# An antibody Fv against a cupin protein, change by change

Our target is a cupin domain-containing protein from a Chloroflexota bacterium. The site spans strands and neighbouring loops, mixing nonpolar patches with acidic and basic side chains.

Here is the target: MEIRRFGPGQRRPDRGSGATGVESALLHAGTTAHITEITLSERAALGPLRSPNDALLIVIEGGGWLALADERQRVASGEAIALPAAVERLLATDGVPLRAILVEFSSPRVLE

And here is our starting binder, an antibody Fv: VH: EVTLKESGPALVKPTQTLTLTCTFSGFSLSTPGVTVGWIRQPPGKALEWLANIYWNDKKYYNPSLKNRLTISKDTSKNQVVLTMTNMDPVDTATYYCARSQSFRFDVWGQGTMVTVSS VL: DIQMTQSPSSLSASVGDRVTITCLASEDILVFLAWYQQKPGKAPKLLIYAANFLQSGVPSRFSGSGSGTDYTLTISSLQPEDFATYYCQQDLSYPLTFGGGTKVEIK

Every structure and outcome you will meet is a computational prediction, with no laboratory measurement behind it. Numbering runs sequentially along each chain, rather than by an antibody scheme. Each trial modifies the best design so far, which we call the reference.

## 1. Light-chain position 91

We change light-chain aspartate 91 to threonine, in CDR-L3, and predicted binding decreases. Asp91 holds target Arg72 through a salt bridge and a backbone hydrogen bond. The variant has no reliable pose, but losing the charge pair is a plausible cause. We keep aspartate.

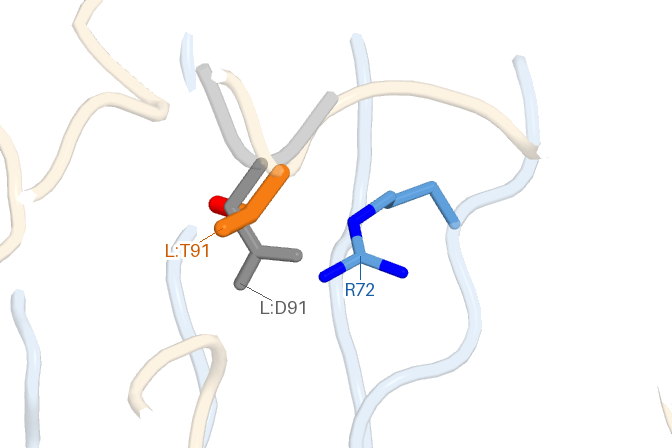
Light-chain aspartate 91 to threonine beside target Arg72, with the old side chain gray, the new one orange and target residues blue. Here and below, any dashes link polar atoms that lie close in one sampled model; some don't hold up in repeat predictions, and the text doesn't count them.

## 2. Heavy-chain position 33

Compared with the reference, the binder carrying heavy-chain glycine 33 to aspartate loses predicted affinity. This CDR-H1 glycine only grazes target Ala69, and the variant's placement is uncertain. Perhaps an acid is unwelcome near target Glu88.

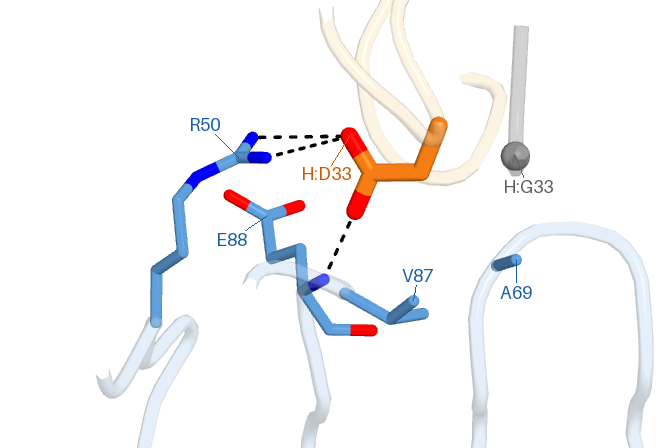
Heavy-chain glycine 33 to aspartate, with target Arg50, Ala69, Val87 and Glu88.

## 3. Heavy-chain position 102

For heavy-chain serine 102 to tryptophan, in CDR-H3, the computed call is far worse. Serine rests against target Glu88 and hydrogen-bonds to it. Tryptophan yields no convincing complex, probably because its ring cannot fit where a small hydroxyl sits.

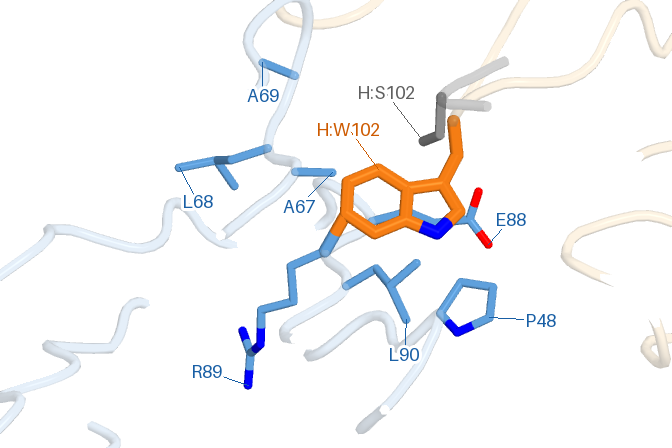
Heavy-chain serine 102 to tryptophan, with target residues including Ala69, Glu88 and Leu90.

## 4. Heavy-chain 103 and light-chain 53

Introduced together, heavy-chain phenylalanine 103 to tyrosine and light-chain phenylalanine 53 to methionine severely compromise predicted affinity. The first ring, in CDR-H3, contacts target Pro48, Ala67, Arg72, Arg89 and Leu90. The second, in CDR-L2, covers target Gly47 and Pro48. With two changes and no trustworthy pose, we cannot assign blame.

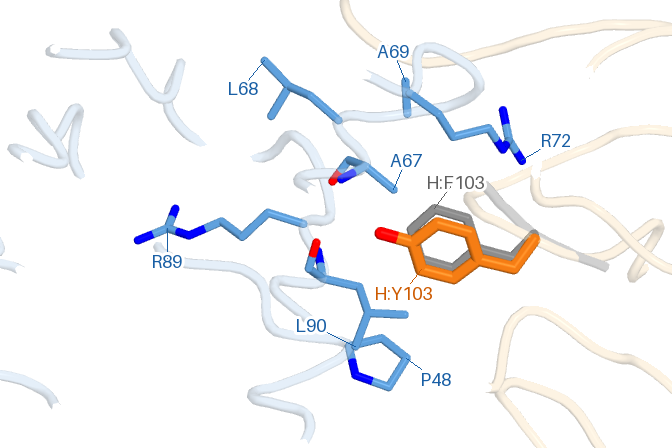
Heavy-chain phenylalanine 103 to tyrosine, with target residues including Pro48, Ala67, Arg72 and Leu90.

## 5. Light-chain position 28

When we change light-chain aspartate 28 to histidine, the modelled complex is about as tight as before. This CDR-L1 aspartate forms a salt bridge with target Arg43 but sits near the like charge of target Asp94. Histidine gives up the bridge to touch and hydrogen-bond with Asp94, while heavy-chain Phe103 leaves target Arg89. The effects seem to cancel, and the reference stands.

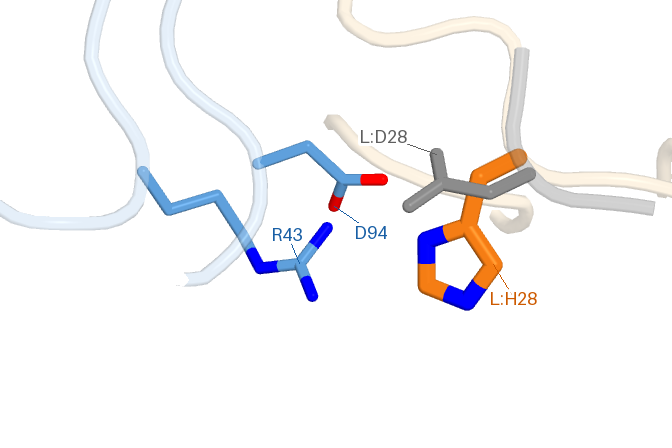
Light-chain aspartate 28 to histidine, with target Arg43 and Asp94.

## 6. Heavy-chain position 104

We change heavy-chain arginine 104 to histidine, in CDR-H3, and predicted binding decreases sharply. Arginine makes a salt bridge with target Glu88. No dependable pose emerges for histidine, which is shorter, mostly neutral and presumably unable to replace that bridge.

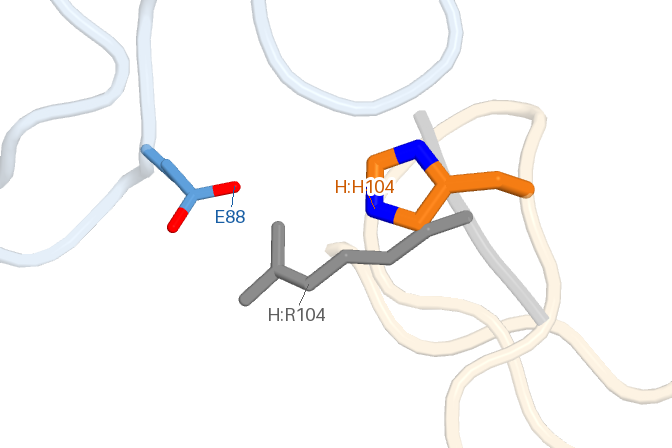
Heavy-chain arginine 104 to histidine, overlaid on the reference pose beside target Glu88.

## 7. Light-chain position 31

Against the reference, the binder with light-chain valine 31 to methionine shows a large loss of predicted affinity. This CDR-L1 valine only brushes target Ala45 and Leu90, and the variant cannot be placed reliably. Such faint contacts do not explain so large a loss.

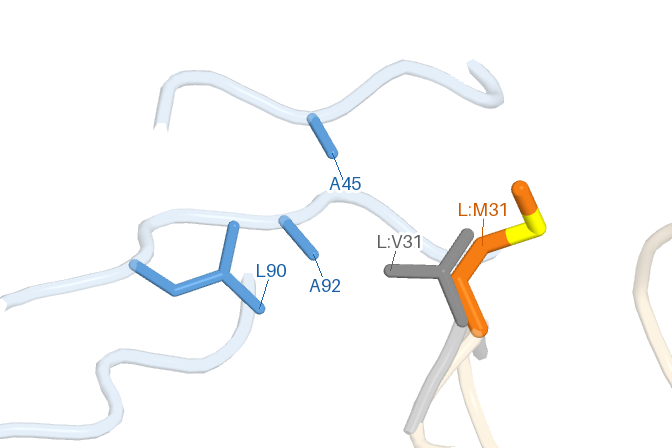
Light-chain valine 31 to methionine, overlaid on the reference pose with target Ala45, Leu90 and Ala92.

## 8. Light-chain position 30

For light-chain leucine 30 to threonine, also in CDR-L1, the predicted verdict is far better. Leucine lies against target Trp65 and Asp94. Threonine keeps both contacts and adds target Ala92, while light-chain Phe32 now reaches that same tryptophan. A smaller, more polar side chain may let the loop settle beside the acid. This becomes our reference.

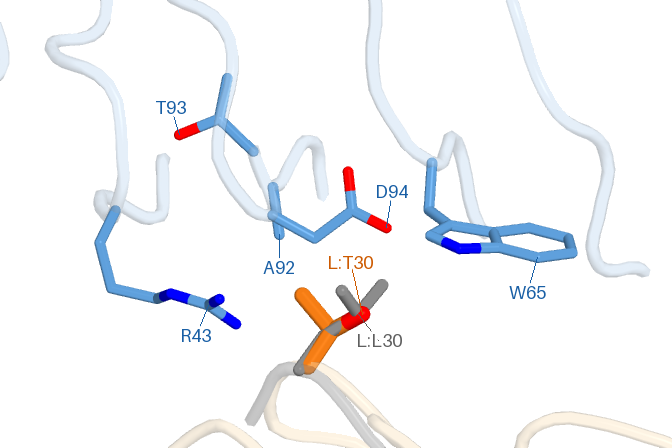
Light-chain leucine 30 to threonine, with target residues including Trp65, Ala92 and Asp94.

## 9. Light-chain position 31

Introduced into this new reference, light-chain valine 31 to methionine leaves expected affinity badly compromised. Valine now sits against target Leu90, and methionine again gives no credible pose. Both trials suggest room for only a compact side chain.

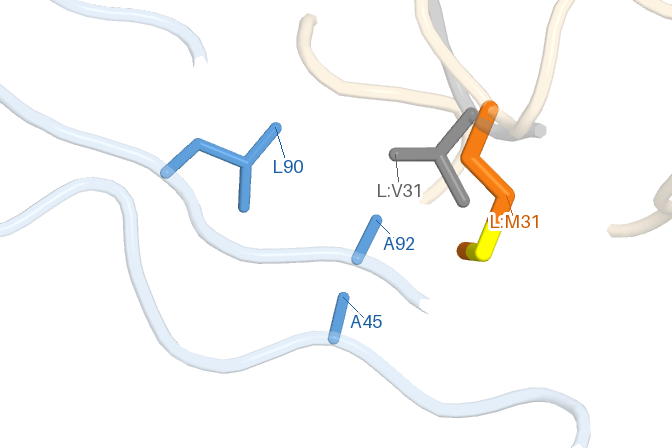
Light-chain valine 31 to methionine, with target Ala45, Leu90 and Ala92.

## 10. Heavy-chain 103 and light-chain 92

When we change heavy-chain phenylalanine 103 to aspartate and light-chain leucine 92 to tryptophan, the predicted complex is far weaker. The phenylalanine contacts target Ala67, Arg72, Glu88, Arg89 and Leu90, and the CDR-L3 leucine meets target Trp65. Lost ring packing or new crowding could each matter, but the pose is unresolved and neither change is isolated.

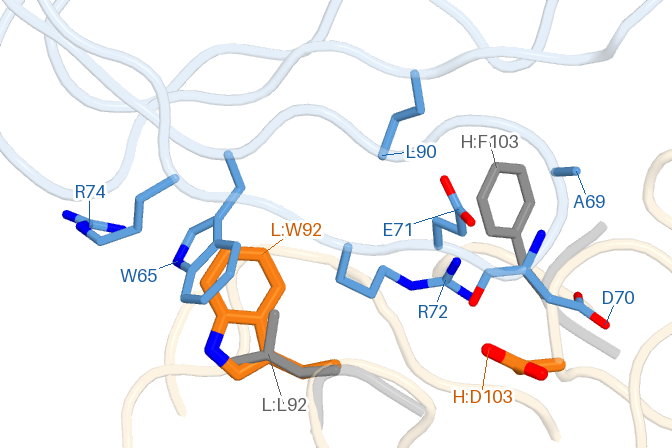
Heavy-chain phenylalanine 103 to aspartate and light-chain leucine 92 to tryptophan, overlaid on the reference pose near target Trp65, Arg72 and Leu90.

## 11. Heavy-chain positions 33 and 103

We change heavy-chain glycine 33 to tyrosine and heavy-chain phenylalanine 103 to tyrosine, and predicted binding increases. Where glycine hardly reaches target Ala69, Tyr33 lies against it and target Val87. Tyr103 keeps the contact with target Arg72 but trades the other packing for target Asp70, with hydrogen bonds involving both backbones.

Elsewhere, heavy-chain Ser102 gains hydrogen bonds to target Arg72 and the backbone of target Ala69. Light-chain Leu92 now touches that arginine, while light-chain Asp91 loses its salt bridge to it. We carry both tyrosines forward, crediting neither alone.

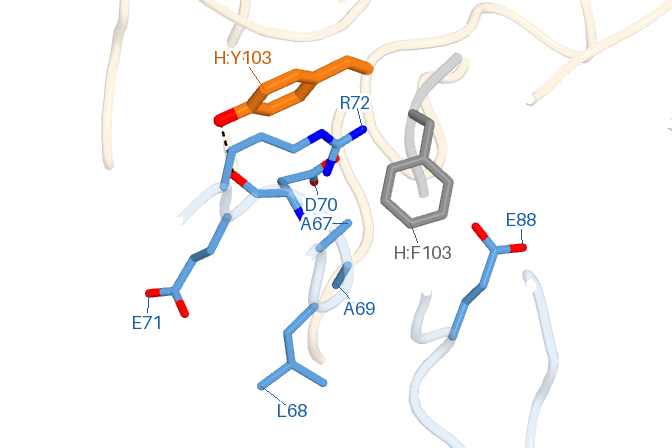
Heavy-chain phenylalanine 103 to tyrosine, with target residues including Ala69, Asp70 and Arg72.

## 12. Heavy-chain position 103

Compared with the reference, the binder carrying heavy-chain tyrosine 103 to aspartate loses much of its predicted affinity. Tyrosine lies against target Asp70 and Arg72 and hydrogen-bonds to the former; aspartate gives no reliable pose. Replacing a ring with an acid beside another acid is the likely problem.

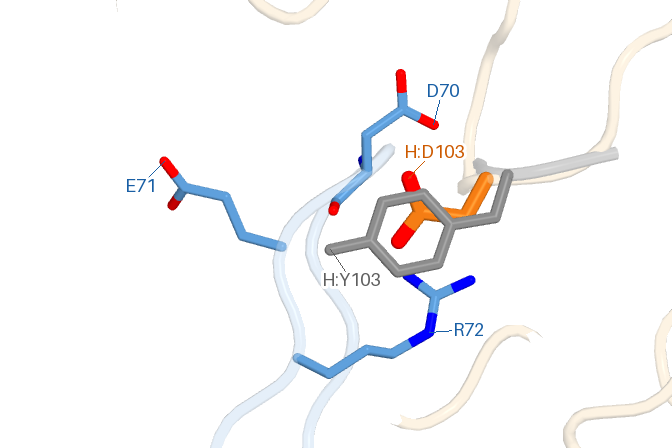
Heavy-chain tyrosine 103 to aspartate, with target Asp70, Glu71 and Arg72.

## 13. Heavy-chain position 100

For heavy-chain serine 100 to histidine, in CDR-H3, the computed call is worse. Serine scarcely meets target Asp70, whereas histidine hydrogen-bonds to it. Heavy-chain Tyr103 also gains packing with target Pro48 and Ala67. But heavy-chain Ser102, though now resting on target Ala69, loses its hydrogen bonds to that residue and to target Arg72. The new bond may cost more next door than it brings.

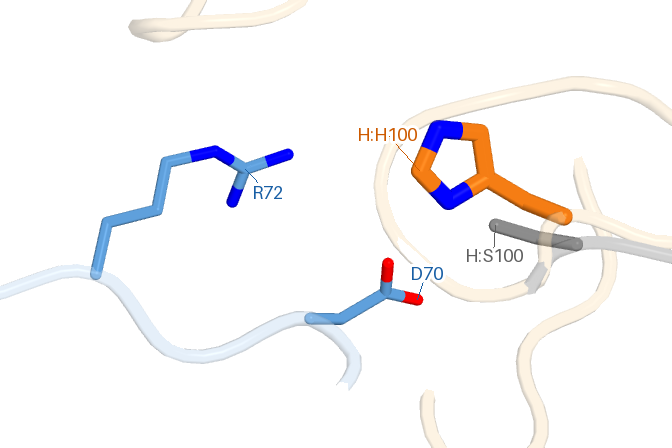
Heavy-chain serine 100 to histidine, with target Asp70 and Arg72.

## 14. Heavy-chain positions 101 and 104

Introduced into CDR-H3, heavy-chain glutamine 101 to methionine and arginine 104 to tyrosine greatly reduce modelled affinity. Glutamine hydrogen-bonds to target Arg50, and arginine pairs with target Glu88. The variant's placement is uncertain. Trial 6 makes the salt bridge a suspect, though either change may contribute.

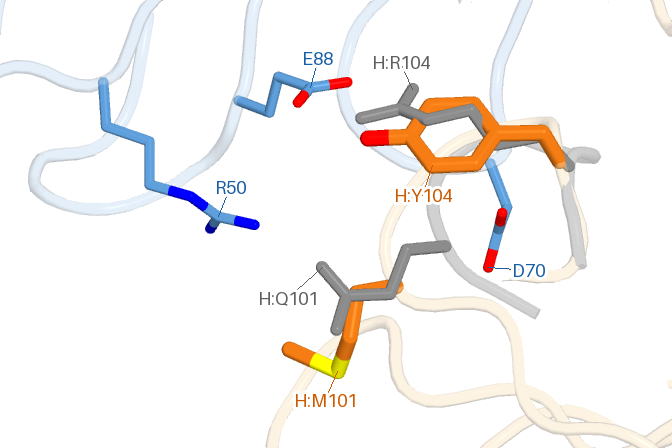
Heavy-chain glutamine 101 to methionine and arginine 104 to tyrosine, overlaid on the reference pose with target Arg50, Asp70 and Glu88.

## 15. Heavy-chain position 102

When we change heavy-chain serine 102 to glutamate, the predicted complex is much weaker. Through side chain and backbone, serine hydrogen-bonds with target Ala69, Asp70 and Arg72. The variant docks differently, with glutamate against target Trp65. Together with trial 3, this suggests the position needs something small.

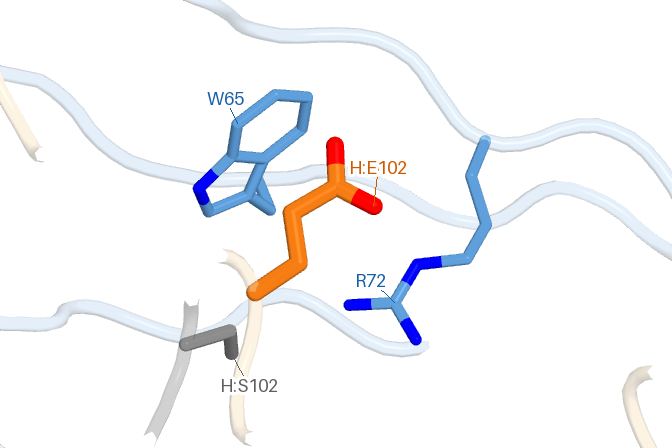
Heavy-chain serine 102 to glutamate near target Trp65 and Arg72, with the old binder overlaid on the new pose.

## 16. Light-chain position 91

We change light-chain aspartate 91 to threonine in the current reference, and predicted binding increases. The backbone hydrogen bond to target Arg72 survives, though light-chain Leu92 stops packing there, and heavy-chain Ser100 gains a hydrogen bond to target Asp70. Why the reversal from trial 1? Probably because the salt bridge is already gone, so the charge is cheap to remove. We keep threonine.

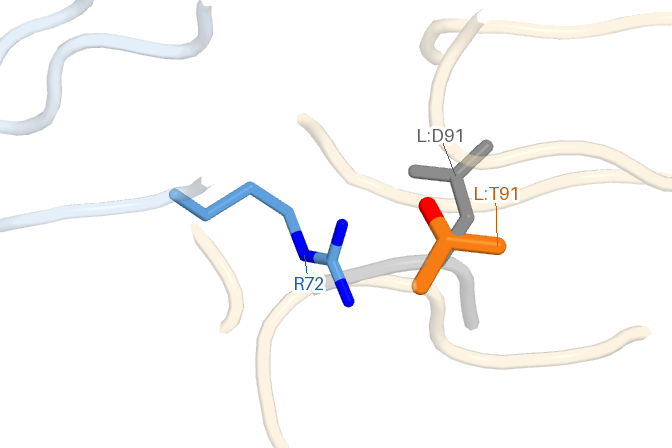
Light-chain aspartate 91 to threonine, with target Arg72.

## 17. Light-chain position 49

Against the reference, the binder with light-chain tyrosine 49 to isoleucine, a framework change, loses predicted affinity. Both side chains touch target Pro48. However, heavy-chain Thr35 and Ser100 lose their hydrogen bonds to target Asp70, and heavy-chain Tyr54 shifts its bond from that residue's backbone to its side chain. The cost may therefore be indirect.

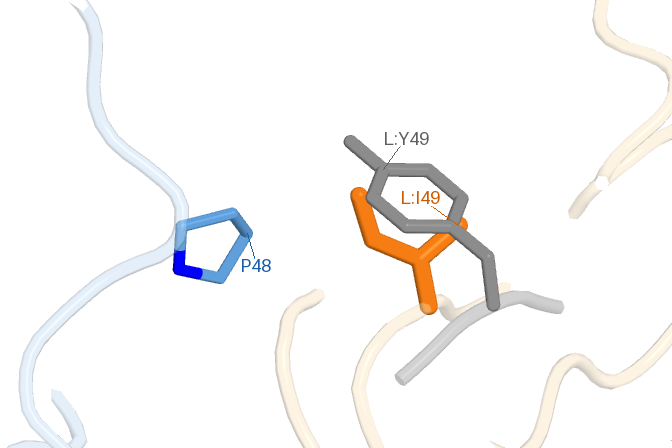
Light-chain tyrosine 49 to isoleucine, with target Pro48.

## What this target wants

Our best design comes from trial 16 and is predicted to bind far better than the start. It carries heavy-chain Tyr33 and Tyr103 with light-chain Thr30 and Thr91.

Here is its sequence: VH: EVTLKESGPALVKPTQTLTLTCTFSGFSLSTPYVTVGWIRQPPGKALEWLANIYWNDKKYYNPSLKNRLTISKDTSKNQVVLTMTNMDPVDTATYYCARSQSYRFDVWGQGTMVTVSS VL: DIQMTQSPSSLSASVGDRVTITCLASEDITVFLAWYQQKPGKAPKLLIYAANFLQSGVPSRFSGSGSGTDYTLTISSLQPEDFATYYCQQTLSYPLTFGGGTKVEIK

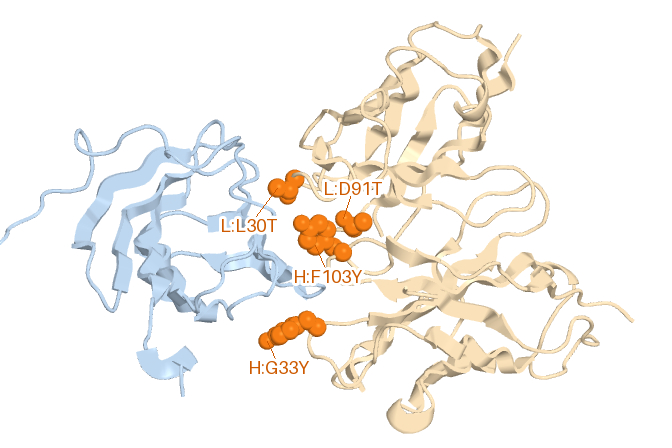
The final complex, with the target pale blue, the binder pale orange and side chains that differ from the start as orange spheres.

On the heavy chain, the predictions favor a small polar Ser102 and a positive Arg104, both facing target Glu88. They favor the tyrosines as a pair: Tyr33 over target Ala69 and Val87, and Tyr103 against target Ala67, Arg72 and Leu90. Heavy-chain Thr35, Tyr54 and Ser100 surround target Asp70 with hydrogen bonds.

On the light chain, they favor compact Thr30 and Val31, and aromatic Tyr49 over target Pro48, while Phe32 and Leu92 cover target Trp65. Light-chain position 91 appears to prefer an acid only while it forms a salt bridge with target Arg72.

The predictions argue against acids at heavy-chain 33, 102 and 103, and against added bulk at heavy-chain 100 and 102 or light-chain 31. They also favor revisiting a rejected change once the contacts around it have shifted.